Our starting design is an antibody Fv that sits across helices and loops of its target, the mannitol-specific phosphotransferase enzyme IIA component of Staphylococcus aureus. Every structure and binding outcome here is predicted by computation, and none has been measured.

The target: SELFSNDNIFLNVNVNSQNEAIEKAGKALVDSGAVTDAYIQAMKDREQVVSTFMGNGLAIPHGTDEAKTNVIHSGLTLLQIPEGVDWDGEVVKVVVGIAGKDGEHLDLLSKIAITFSEEENVDRIVQAKSAEEIKQVFEEADA

The starting design: VH: QVQLVQSGAEVKKPGASVKVSCKASGYSFTGFTYHWVRQAPGQGLEWMGYIILSLDIQKYNEKFRGKATMTSDTSASTAYMELSSLRSDDTAVYYCARGQDLIGYLDYWGQGTTVTVSS VL: DIVMTQSPSTLSASVGDRVTITCKASQDVYKRLAWYQQKPGKAPKLLISDATKLQSGVPSRFSGSGSGTEFTLTISSLQPDDFATYFCQQQDLLSNTFGQGTKLEIK

Predicted complex (target, then binder):
Amino acid sequence: SELFSNDNIFLNVNVNSQNEAIEKAGKALVDSGAVTDAYIQAMKDREQVVSTFMGNGLAIPHGTDEAKTNVIHSGLTLLQIPEGVDWDGEVVKVVVGIAGKDGEHLDLLSKIAITFSEEENVDRIVQAKSAEEIKQVFEEADA
Amino acid sequence: QVQLVQSGAEVKKPGASVKVSCKASGYSFTGFTYHWVRQAPGQGLEWMGYIILSLDIQKYNEKFRGKATMTSDTSASTAYMELSSLRSDDTAVYYCARGQDLIGYLDYWGQGTTVTVSS
Amino acid sequence: DIVMTQSPSTLSASVGDRVTITCKASQDVYKRLAWYQQKPGKAPKLLISDATKLQSGVPSRFSGSGSGTEFTLTISSLQPDDFATYFCQQQDLLSNTFGQGTKLEIK
Repeated sequence: SELFSNDNIFLNVNVNSQNEAIEKAGKALVDSGAVTDAYIQAMKDREQVVSTFMGNGLAIPHGTDEAKTNVIHSGLTLLQIPEGVDWDGEVVKVVVGIAGKDGEHLDLLSKIAITFSEEENVDRIVQAKSAEEIKQVFEEADA
Repeated sequence: QVQLVQSGAEVKKPGASVKVSCKASGYSFTGFTYHWVRQAPGQGLEWMGYIILSLDIQKYNEKFRGKATMTSDTSASTAYMELSSLRSDDTAVYYCARGQDLIGYLDYWGQGTTVTVSS
Repeated sequence: DIVMTQSPSTLSASVGDRVTITCKASQDVYKRLAWYQQKPGKAPKLLISDATKLQSGVPSRFSGSGSGTEFTLTISSLQPDDFATYFCQQQDLLSNTFGQGTKLEIK
């Protein structure tokens, strides 16, 4: 099945803090049936171990290893935050929440990081006006 | 208790190959990255690459592309690294280490495997 | 590739001294920097992650600071167990780079 859909990409999101961004990403994962409610706190806990800020305006919050029992199936969600949000002194404009069953989150993380290693792709995602545009950027990078 | 146990020391001639193993125990093997790091005598640490064992995904330091081949046996909770076309400057201690995820740091290390290449 | 340069290469100090080791990155690595301790014949041990986060079981006399391109490991009061080689490491999803190491020797 498709990991990205119109239901897991959120355009023009506005948040006032790192915690709010993580909560919104986690809630989207809960609403999609990918994780239990407890996963949201696990995402916050994981951020405190090693920040999930990847550079180029991207953060990839995901749960602790202990939270794998809260993952029902693999899933991801993307929040486009054009105004940015503070992330320990850096500016994040894209938040990708991730849950992986049986280690699948590592593959998802790798694909996302490759896409965001190119500043052109970051600009395309931040300026995208539809979920389809965002999906296309990831599809082109996966080649 | 988290452990990474590596295969024993190897002595090889130039042109040969060697395969080093790294067996994980005391935790679920999947969900982590497994890195290889070498240290030539009297030198610093040099990252060679990692493998994501459950997904058969490898990332190599470009310096070692074609020289090193990283593989795994998930059912045996074991990562492998094979070095081909050995030269005397491949003499080093080779460590395996566990990363929490792609942005995590190496929290547990194997004891190291000494590979000596001499004529 | 990102180059990590440590200074000094060798440092002589006495028990009780305050020691500072510097790691400089050739480009911005944000806070993605770790410090490791390695004793002769042993594997490295992770001390600090994310530039400043002390690992479980590491004595509080160890501290890290910095962001961007310049980072510092400080040992506030040296103990006999601290004489070792220290490495910094930056981690990028596509590569990892260690500094060349700083050998901390007893004076």

Numbering runs sequentially along each chain. Binder residues carry VH or VL, and all others belong to the target. In the middle of the site, VH D101 forms a salt bridge with R46 and a hydrogen bond to H62. The second VH loop rests on L106 and D107, while VL lies along the stretch from Q48 to G55. Each variant is built on the best design so far, which we call the parent.

We begin with VH G31→S / VL Y30→M. The glycine grazes G103, H105 and L106, and the tyrosine lies against F53, G55 and E90. The modelled interaction gets far weaker, and we keep the parent. No reliable pose emerges, so losing the aromatic ring is a plausible cause that we cannot separate from adding the serine.

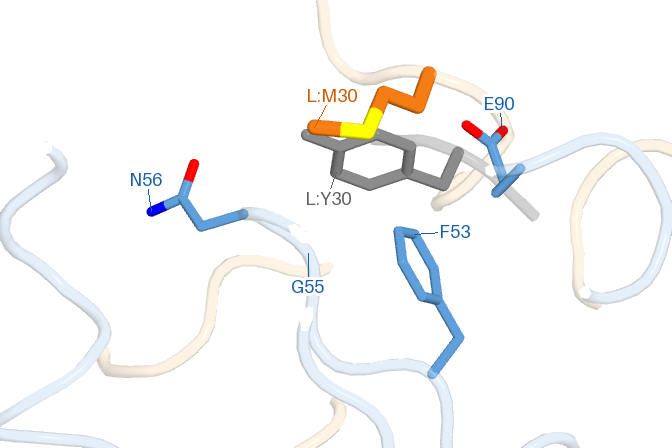
VL Y30→M near F53, G55 and E90, with the old side chain gray, the new one orange and target residues blue. In every panel, a dashed line is a polar contact in that particular model; the description keeps to bonds found in a majority of the models.

Next comes VH F32→Y / VH I103→P / VL K31→R. The phenylalanine rests on D65, the isoleucine on T52 and M54, and the lysine just reaches D88. Predicted strength is about unchanged, so the parent stays. The binder adopts a different pose, with the tyrosine on V50, the proline brushing M54 and the arginine paired with E118. New contacts may simply offset lost ones.

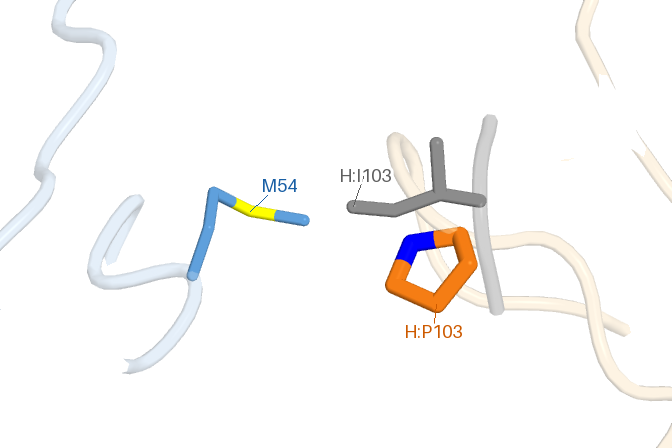
VH I103→P near M54, with the old binder laid onto the new pose.

VH L102→F replaces a leucine nestled against L109 and S110. Here the modelled interaction becomes much weaker, and the variant is dropped. The binder can no longer be placed with confidence, which suggests that a large, rigid ring does not fit against this helix.

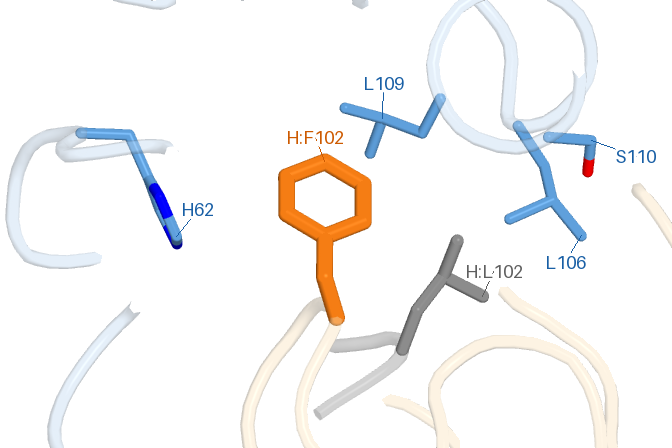
VH L102→F among H62, L106, L109 and S110.

Now consider VH G31→D / VH F32→Y / VH Q100→L. The glycine skims G103, H105 and L106, the phenylalanine meets D65, and the glutamine has no lasting contact. The modelled interaction holds about level, and nothing is carried forward. The aspartate makes a salt bridge with K68 but sits near the similarly charged D65, so attraction and repulsion may cancel. The tyrosine and leucine touch the target only lightly.

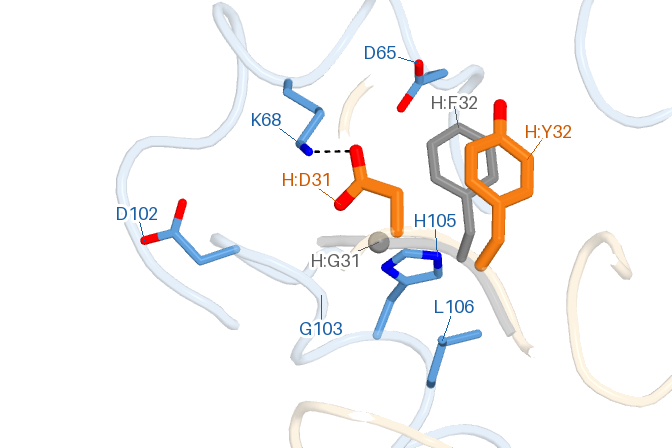
VH G31→D / VH F32→Y near D65, K68 and L106.

What about VH Q100→L alone, at that position without a steady partner? The modelled interaction gets slightly stronger, giving us a new parent. The leucine brushes R46, V49 and V50, and probably buries a little more nonpolar surface beside the two valines.

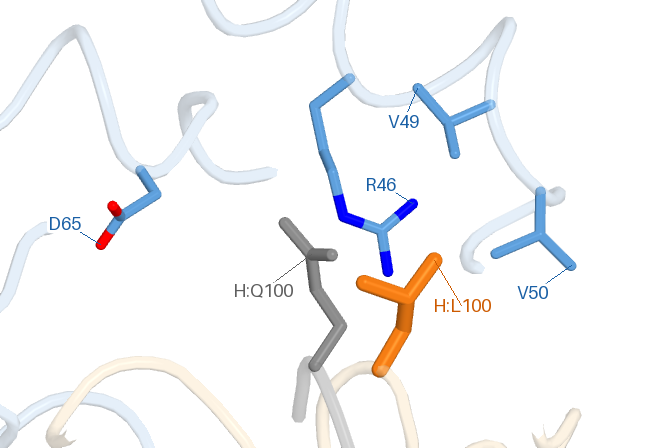
VH Q100→L beside R46, V49 and V50.

In VH Y105→W / VL Y30→N / VL S49→V, the VH tyrosine starts on V50, the VL tyrosine on F53, G55 and E90, and the serine at the edge of V49. The result is a weaker modelled interaction, so the parent stands. Tryptophan and valine keep their predecessors' contacts, while asparagine loses G55. Suspicion again falls on removing the VL Y30 ring, although that replacement is not isolated.

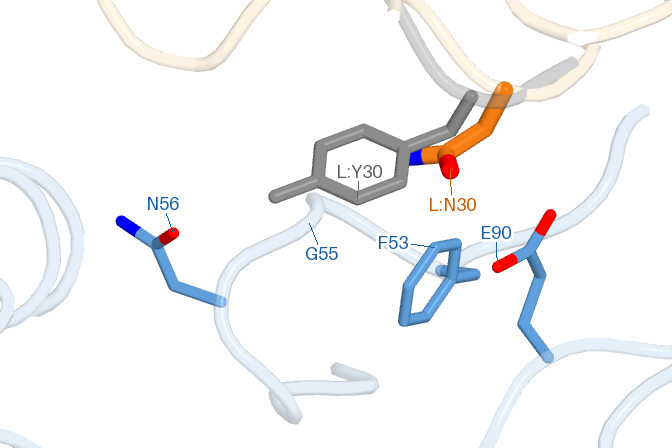
VL Y30→N near F53, G55 and E90.

VH S54→R / VL D50→V changes a serine that skims D102 and G103, and an aspartate that touches V50 and hydrogen-bonds to the S51 backbone. The modelled interaction weakens, and we set this variant aside. Arginine gains salt bridges with E104 and D107, but valine cannot make the backbone bond. That loss may outweigh the new charge pairs, or the bulky arginine may carry its own cost.

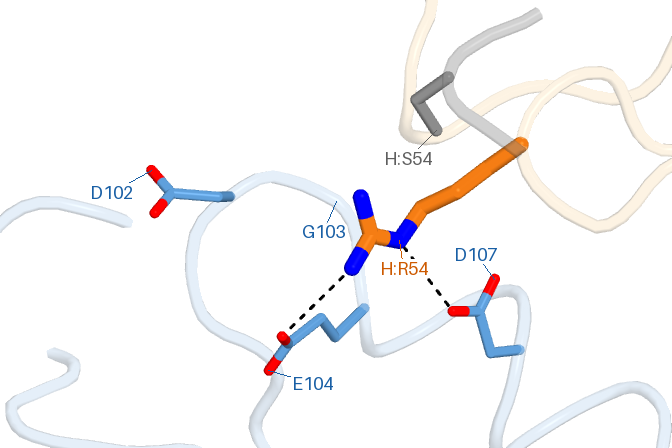
VH S54→R near G103, E104 and D107.

We turn to VH T33→A / VH I57→T. The original threonine has no steady contact, and in this parent the isoleucine only grazes D107. Little changes in predicted strength, and the parent remains. The alanine just reaches L106 and the new threonine still grazes D107. Elsewhere, new backbone hydrogen bonds may be balanced by VH F32 leaving D65.

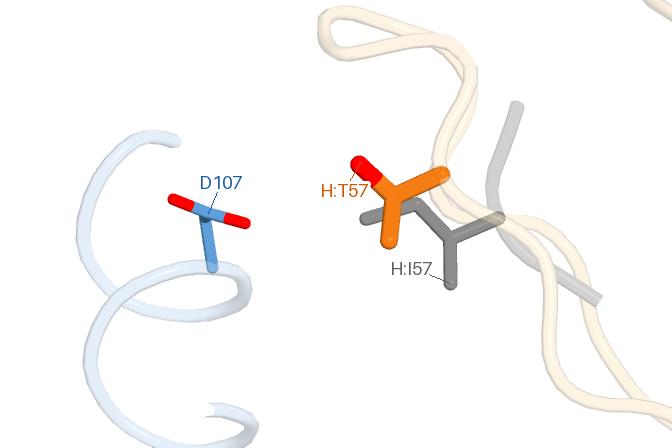
VH I57→T beside D107.

Now take VH I57→T by itself, replacing the same isoleucine at the fringe of D107. We get a slightly stronger modelled interaction, and this becomes the parent. The contact remains faint and does not explain the gain, though a small polar group may suit an acidic neighbor better.

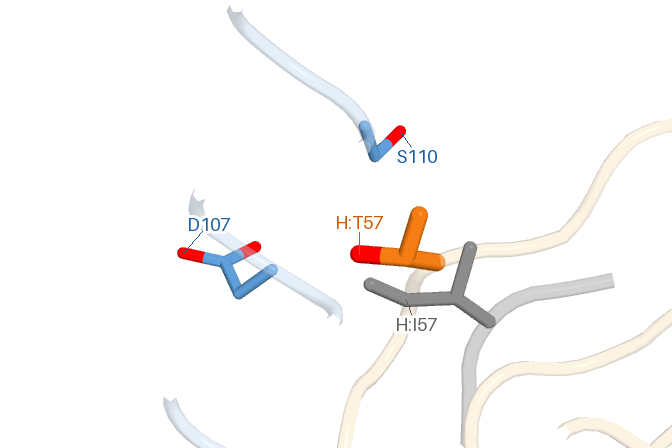
VH I57→T near D107 and S110.

The next variant is VH T30→I / VH G31→D / VH L55→S. The threonine touches D102 and shares a backbone hydrogen bond with G103, the glycine skims D65, H105 and L106, and the leucine leans on D107. The modelled interaction gets stronger, and all three are kept. Isoleucine stays on D102, while the aspartate bonds to the G103 backbone despite lying near D65. Both the new serine and VH S54 now hydrogen-bond to D107. Hydroxyls plausibly suit that carboxylate better than leucine does, but the credit belongs to the set.

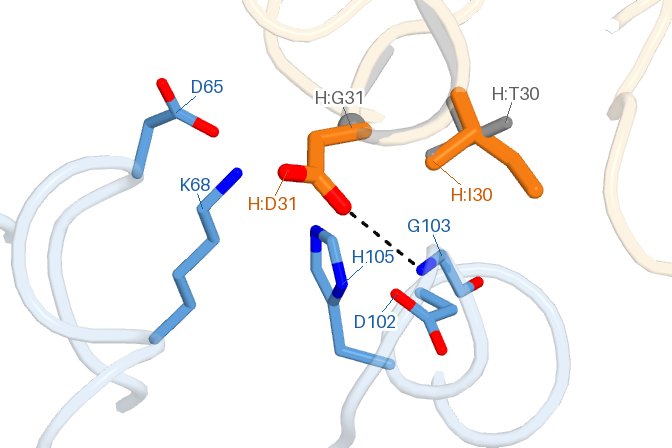
VH T30→I / VH G31→D near D65, K68, D102 and G103.

With VH I103→L / VL R32→K, we change an isoleucine lying on T52 and M54 and an arginine that now only brushes F53, M54 and G55. This pair strengthens the modelled interaction and joins the parent. Leucine holds on to M54, and lysine hydrogen-bonds to the S51 backbone. Both preserve their chemical character, so a better geometric fit by either could be responsible.

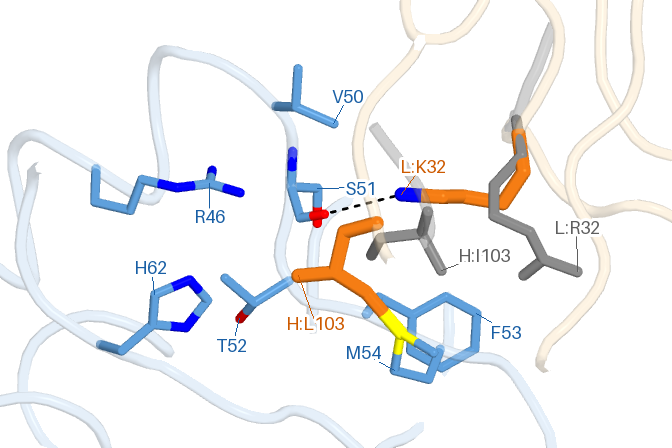
VH I103→L / VL R32→K along S51, T52, F53 and M54.

VH F32→Y / VH Y105→G alters two aromatic residues, resting on D65 and V50 respectively. The modelled interaction comes out slightly stronger, and both replacements go forward. The new tyrosine hydrogen-bonds to D65, while the glycine has no steady contact. That bond may compensate for the lost packing, although the same tyrosine appeared earlier in two variants that brought no gain.

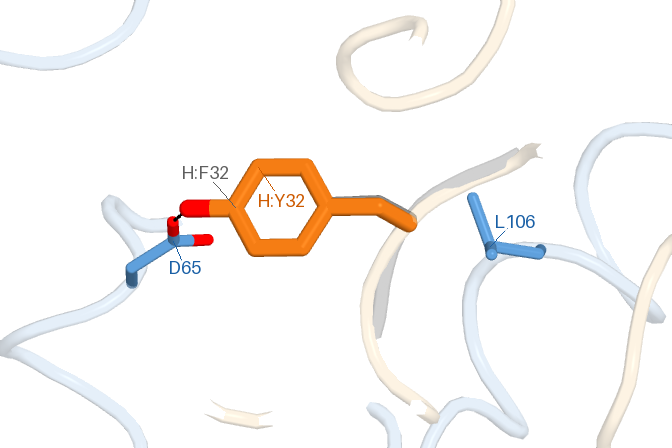
VH F32→Y near D65 and L106.

In VH S28→T / VH L53→P, the serine starts just within reach of K68, and the leucine has no regular target partner. The modelled interaction gets weaker, so neither is adopted. Threonine hydrogen-bonds to K68, proline stays off the target, and VH L103 loses its contact with I60. Proline may distort the loop that presents the two serines to D107.

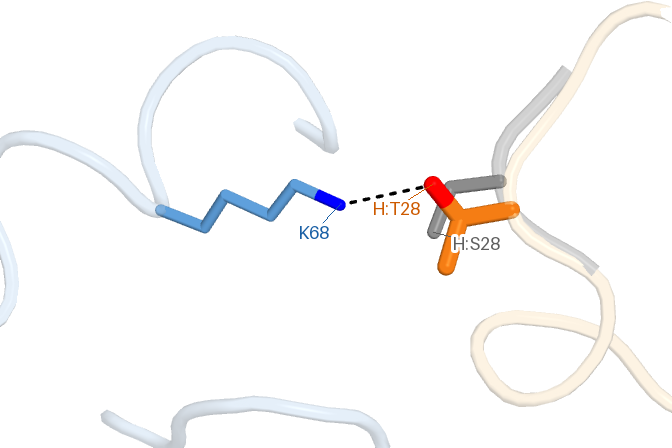
VH S28→T beside K68.

Then we have VH S28→T / VH S54→V / VL S95→T. The first serine grazes K68, the second hydrogen-bonds to D107 and the G103 backbone, and the third has no steady contact. Predicted strength stays much the same, and we retain the parent. Valine trades those bonds for packing against G103 and E104, and VL T95 stays clear of the target. A bond from VH T28 to K68 and extra packing elsewhere may make up the difference.

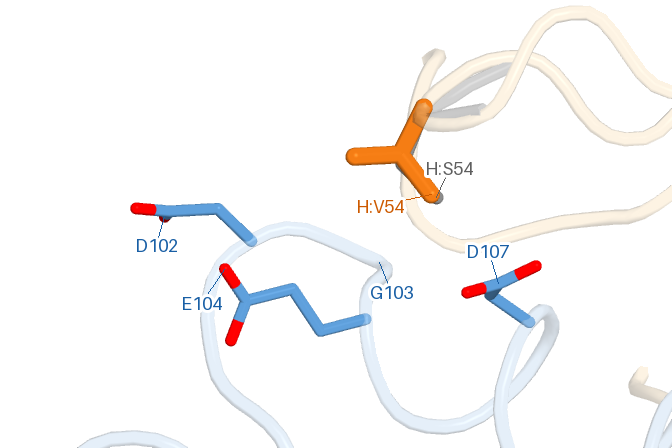
VH S54→V near G103, E104 and D107.

VH S28→T / VL K31→R replaces residues in light contact with K68 and D88, respectively. The modelled interaction is essentially unmoved, so the parent stays. Threonine again bonds to K68, arginine only brushes D88, and VL D28 comes close to the like charge of E90. An added hydrogen bond, it seems, need not bring a net gain.

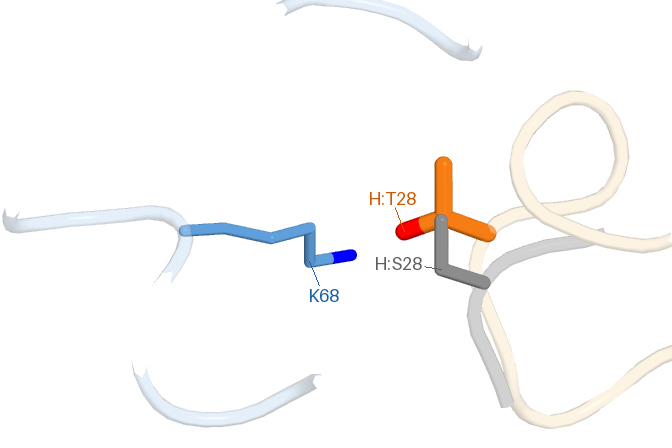
VH S28→T next to K68.

The best design overall therefore carries VH T30→I / VH G31→D / VH F32→Y / VH L55→S / VH I57→T / VH Q100→L / VH I103→L / VH Y105→G / VL R32→K. Its modelled interaction is far stronger than that of the starting design, and its interface is predicted with confidence.

Its sequence: VH: QVQLVQSGAEVKKPGASVKVSCKASGYSFIDYTYHWVRQAPGQGLEWMGYIILSSDTQKYNEKFRGKATMTSDTSASTAYMELSSLRSDDTAVYYCARGLDLLGGLDYWGQGTTVTVSS VL: DIVMTQSPSTLSASVGDRVTITCKASQDVYKKLAWYQQKPGKAPKLLISDATKLQSGVPSRFSGSGSGTEFTLTISSLQPDDFATYFCQQQDLLSNTFGQGTKLEIK

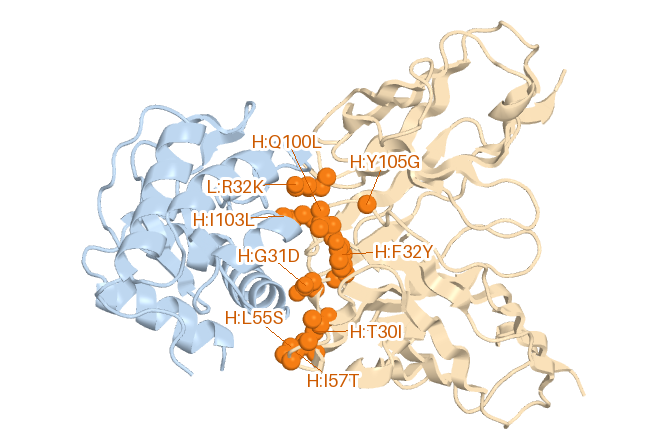
The whole final complex, with the target pale blue, the binder pale orange and side chains that differ from the start as orange spheres.

So what does this target want? The predictions favor an aspartate at VH 101 to engage R46 and H62, with aliphatic side chains nearby: VH L103 on T52, M54 and I60, VL L93 on M54 and A113, and VH I52 on L106. At the target's acidic residues they favor hydroxyls, with VH S54 and VH S55 meeting D107 and VH Y32 meeting D65, while VH D31 pairs with K68. Along the Q48 to G55 stretch, they favor the aromatic VL Y30 and polar side chains that bond to the backbone, namely VL K32, VL D50 and VL K53.

The clearest thing to avoid is phenylalanine in place of VH L102. With less certainty, because these replacements come in combinations, the predictions also argue against removing the VL Y30 ring, giving up the VL D50 hydrogen bond, or putting proline at VH 53.